Student: Which surface does this minibinder cover on its target, a bacterial GAF domain-containing protein?

Target: MGDALAARYQALVRTLPADAAGLHALGLALRQDFGCDRATLFLKARHGVYVAIYAEGLEDMTLAVKPGEGLAGKAVQRRAAIVSNEAPYDPDALSRLRDHYSGYETHSVMVAPIPRLLRAPEGAVQLINKLTGPFTDDDLARLSAVANGLRGLRRFCRAPAENLWDPHLHRESSDGRAPADQAVLADHREG

Starting binder: MSLREFIRSRVARIRAAPEPERRRRLSRFLDELLDRVDAVMLRIDEDGNVVNVQVRVSSSRRRRR

Tutor: It pairs its first strand with target residues D60 to K66 and lays its second helix against the target's R46, V49 and W165. Every structure and binding effect here is computed, not measured.

Student: I'll name binder residues first and their target partners second. What about L42->Q with V51->I? L42 pairs backbones with T62; V51 grazes Y101.

Tutor: This candidate is expected to be a far weaker binder. It has no reliable placement, leaving the cause unclear.

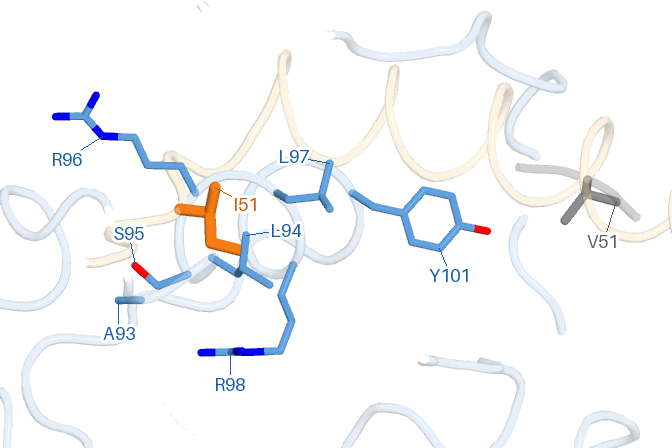
V51->I near target L97 and Y101, with the old side chain gray, the new orange and target residues blue. Only one of the repeated predictions is pictured each time, with dashes for its possible hydrogen bonds; the text counts only contacts that most of the models share.

Student: And A39->N with V57->L? A39 rests against V65; V57 brushes R189.

Tutor: They are predicted to destabilize the complex greatly. No clear binding mode emerges; asparagine may suit the target's nonpolar V65 poorly.

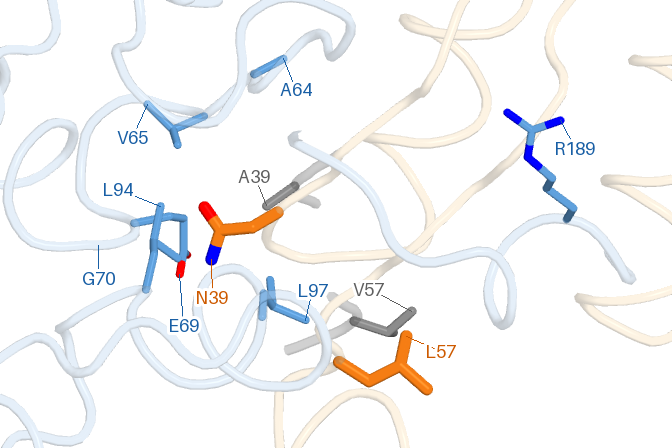
A39->N and V57->L near target V65, L94 and R189.

Student: L34->D with L42->F? L34 contacts V49 and A64, and L42 pairs with T62.

Tutor: The modelled interaction gets much weaker, with no dependable pose. Burying a charge at 34 is a plausible cause. The start remains the working design.

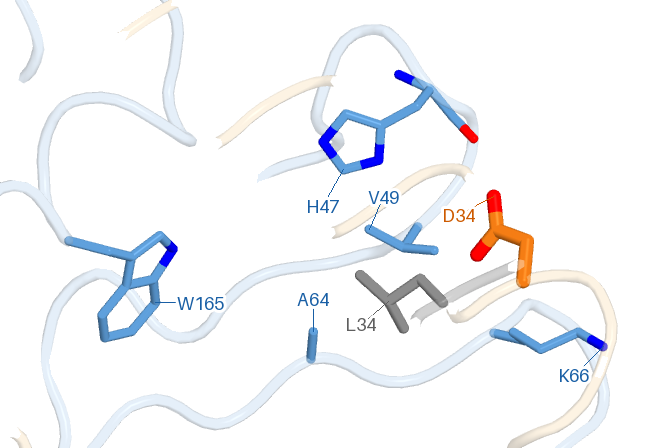
L34->D near target V49, A64 and W165.

Student: D38->G with V51->T? D38 makes a backbone hydrogen bond and salt bridge with K66 but sits near negative E69. V51 skims Y101.

Tutor: This comes out far ahead in the prediction and becomes the working design. G38 keeps the backbone bond, T51 has no steady partner, and the binder shifts, bringing A39 against target L94. Relieving charge repulsion may contribute, though neither substitution is isolated.

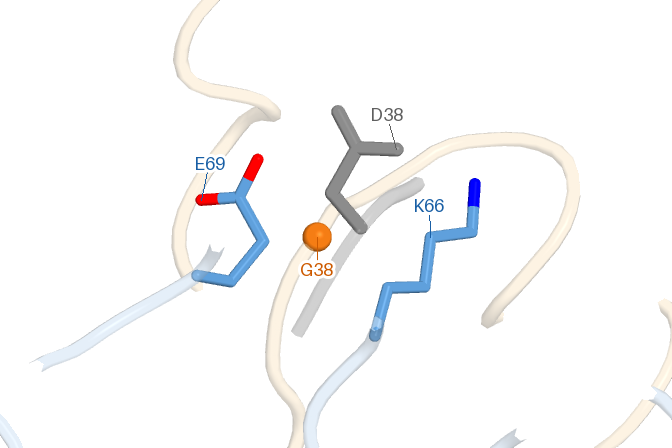
D38->G beside target K66 and E69.

Student: I44->V with N52->Y? I44 touches W165 and bonds through its backbone to D60 and H168. N52, on the second strand, hardly reaches Y101.

Tutor: The pair is predicted to stabilize the complex and is kept. V44 retains only the H168 bond, while Y52 lies against M61, Y101 and V184. Its ring probably buries more nonpolar surface.

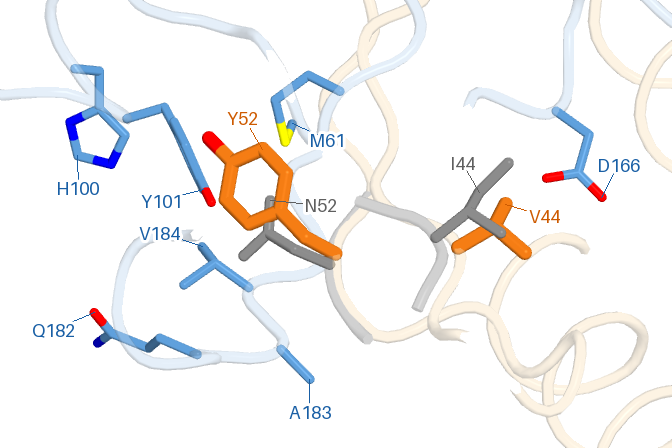
N52->Y and I44->V near target M61, Y101 and V184.

Student: R4->Y, R43->I and D45->E? R4, in the first helix, grazes D187; R43 forms a salt bridge with D60; loop residue D45 has a backbone bond to H168.

Tutor: They are expected to hurt. Y4 meets D187 and I43 meets M61 and Y101, but the lost bridge and H168 bond may outweigh that.

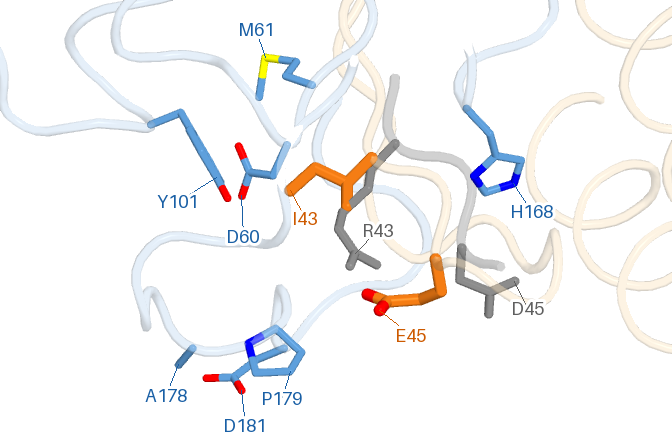
R43->I and D45->E near target D60, Y101 and H168.

Student: L34->P with Q54->D? L34 nestles against V49, A64 and W165; Q54 touches L97.

Tutor: The modelled interaction gets weaker. D54 still touches L97, but P34 keeps only a backbone bond to K66. Proline likely underfills the patch and strains the helix.

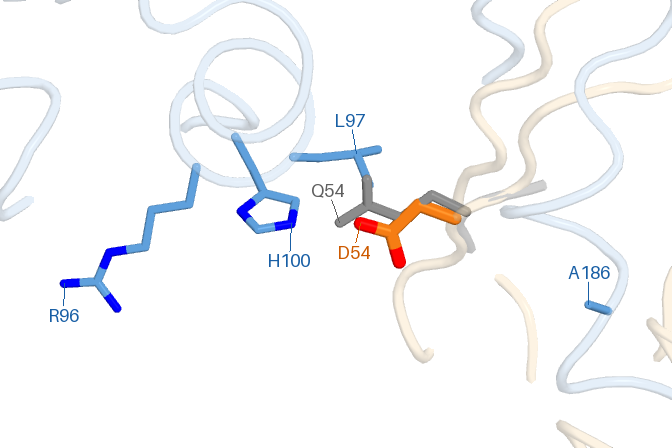
Q54->D near target L97 and H100.

Student: A39->D, T51->V and Y52->Q? A39 contacts V65 and L94, T51 skims D181 to V184, and Y52 covers M61, Y101 and V184.

Tutor: This falls far behind in the prediction, without a trustworthy pose. A buried charge, the missing ring or both could be responsible.

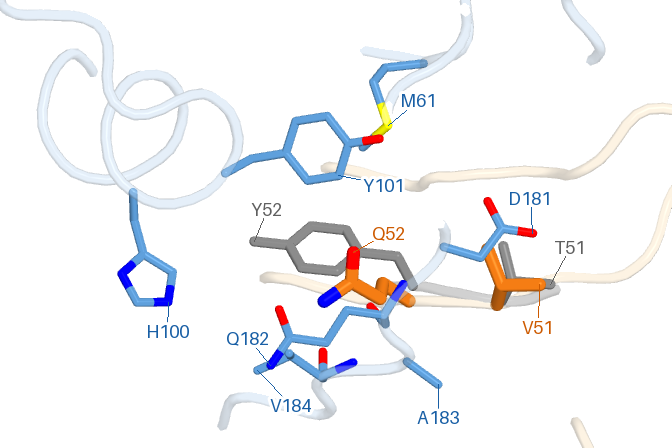
Y52->Q and T51->V near target M61, Y101 and V184.

Student: R43->Y, D45->S and R62->Y? R43 bridges to D60, D45 bonds to H168, and R62, in the third helix, brushes E69 and P91.

Tutor: A much weaker binder is expected, and its placement is uncertain. Losing the D60 bridge is again a suspect.

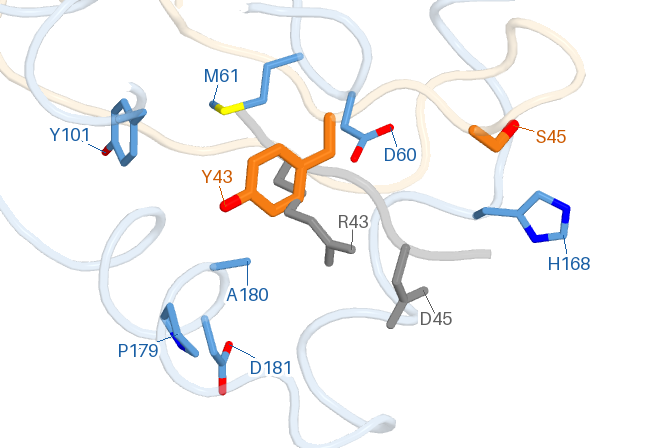
R43->Y and D45->S near target D60, M61 and H168.

Student: V37->D with T51->N? Loop residue V37 bonds through its backbone to K66; T51 lightly touches D181 to V184.

Tutor: These are predicted to destabilize the complex. N51 stays peripheral, and the binder shifts, gaining salt bridges but losing the bonds from 34 and 37 to K66. Those backbone bonds may matter more.

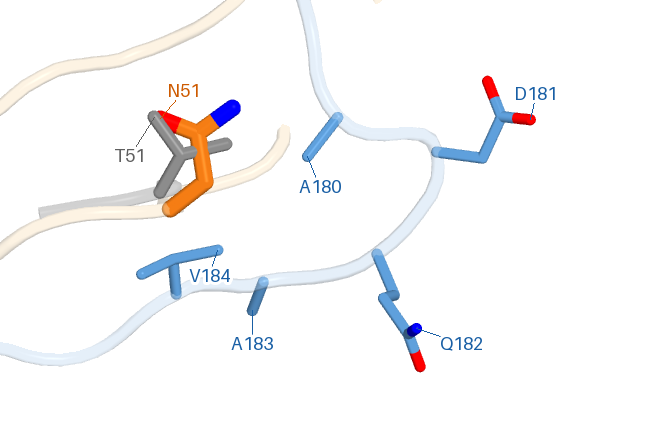
T51->N beside target A180 to V184.

Student: L34->M, Y52->H and V57->L? L34 sits on V49, A64 and W165, Y52 on M61, Y101 and V184, and V57 grazes E69.

Tutor: The prediction is essentially unchanged, so the working design stays. M34 adds V65, H52 keeps only Y101, and L57 still grazes E69. Gains and losses may cancel.

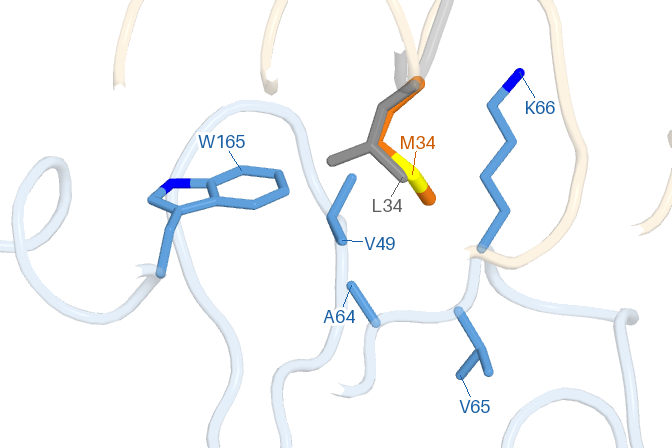
L34->M near target V49, V65 and W165.

Student: L30->M, D35->Y and R61->Q? L30 leans on W165, D35 brushes K66, and R61 has no regular partner.

Tutor: They are expected to hurt badly. No credible pose results, and the earlier contacts don't explain why.

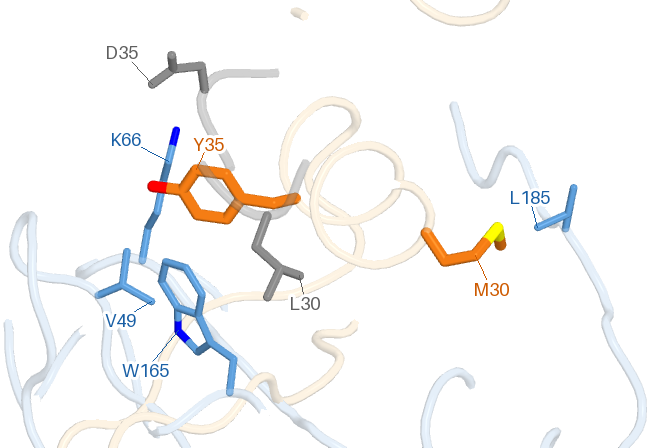
D35->Y and L30->M near target K66 and W165.

Student: A39->V with R56->Q? A39 touches V65 and L94; R56 hydrogen-bonds to the backbone of P91 and A93.

Tutor: This comes out about level in the prediction and isn't kept. V39 holds the same partners, while Q56 loses both bonds. Valine seems tolerated, perhaps offsetting that loss.

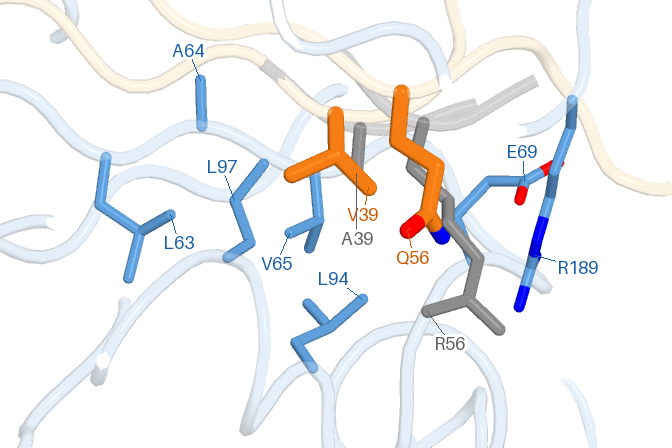
A39->V and R56->Q near target V65 and L94.

Student: L30->F, L34->M and A39->V? Both leucines touch W165, L34 also meets V49 and A64, and A39 meets V65 and L94.

Tutor: The modelled interaction gets stronger, making this the working design. F30 spans A64 and W165, M34 gives up W165, and V39 keeps its partners. Together, the larger side chains probably fill this nonpolar surface better.

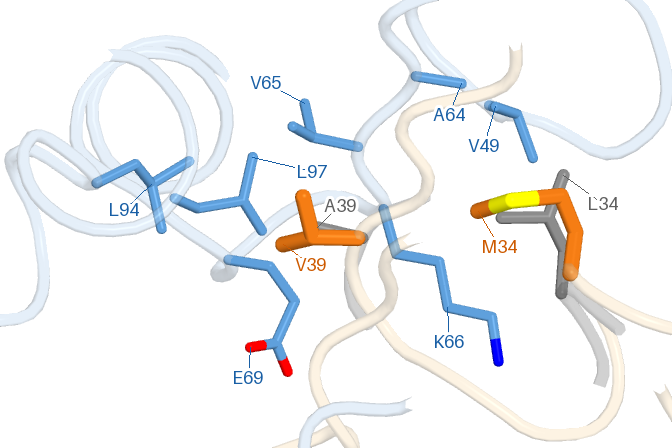
L34->M and A39->V near target V49, A64, V65 and L94.

Student: D31->P, G38->M and Y52->Q? D31 forms a salt bridge with R46, G38 pairs with K66, and Y52 covers M61 and Y101.

Tutor: This candidate is expected to be a far weaker binder. M38 adds contact with K66 and E69, but P31 loses the bridge and Q52 scarcely reaches Y101. Those losses, plus proline within a helix, likely dominate.

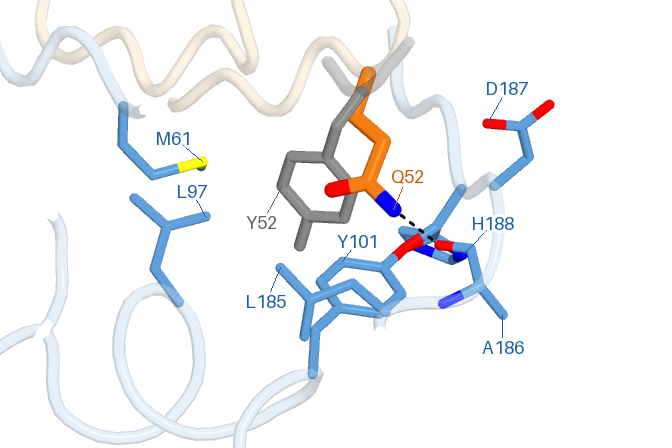
Y52->Q near target M61 and Y101.

Student: So which design is best overall, and what does this target want?

Tutor: The one carrying L30->F, L34->M, D38->G, A39->V, I44->V, V51->T and N52->Y, far ahead of the start in the prediction: MSLREFIRSRVARIRAAPEPERRRRLSRFFDELMDRVGVVMLRVDEDGNVTYVQVRVSSSRRRRR

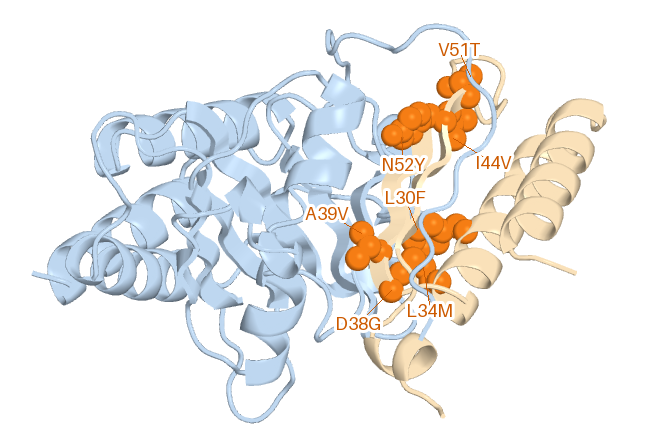
The final complex, target pale blue and binder pale orange, with side chains changed from the start as orange spheres.

Tutor: The predictions favor a binder strand whose positions 38, 40 and 42 pair backbones with target K66, A64 and T62, with glycine rather than aspartate at 38. They favor hydrophobic side chains at 30, 34 and 39 over target W165, V49, A64, V65 and L94, and tyrosine at 52 against target M61 and Y101. Binder R23, D31 and R43 supply charges complementary to target D166, R46 and D60.

They disfavor candidates with aspartate at 34, 37 or 39, asparagine at 39, glutamine at 52, proline in the second helix, or replacements for L42 or R43. Because substitutions always come in groups here, each single-position preference remains an inference.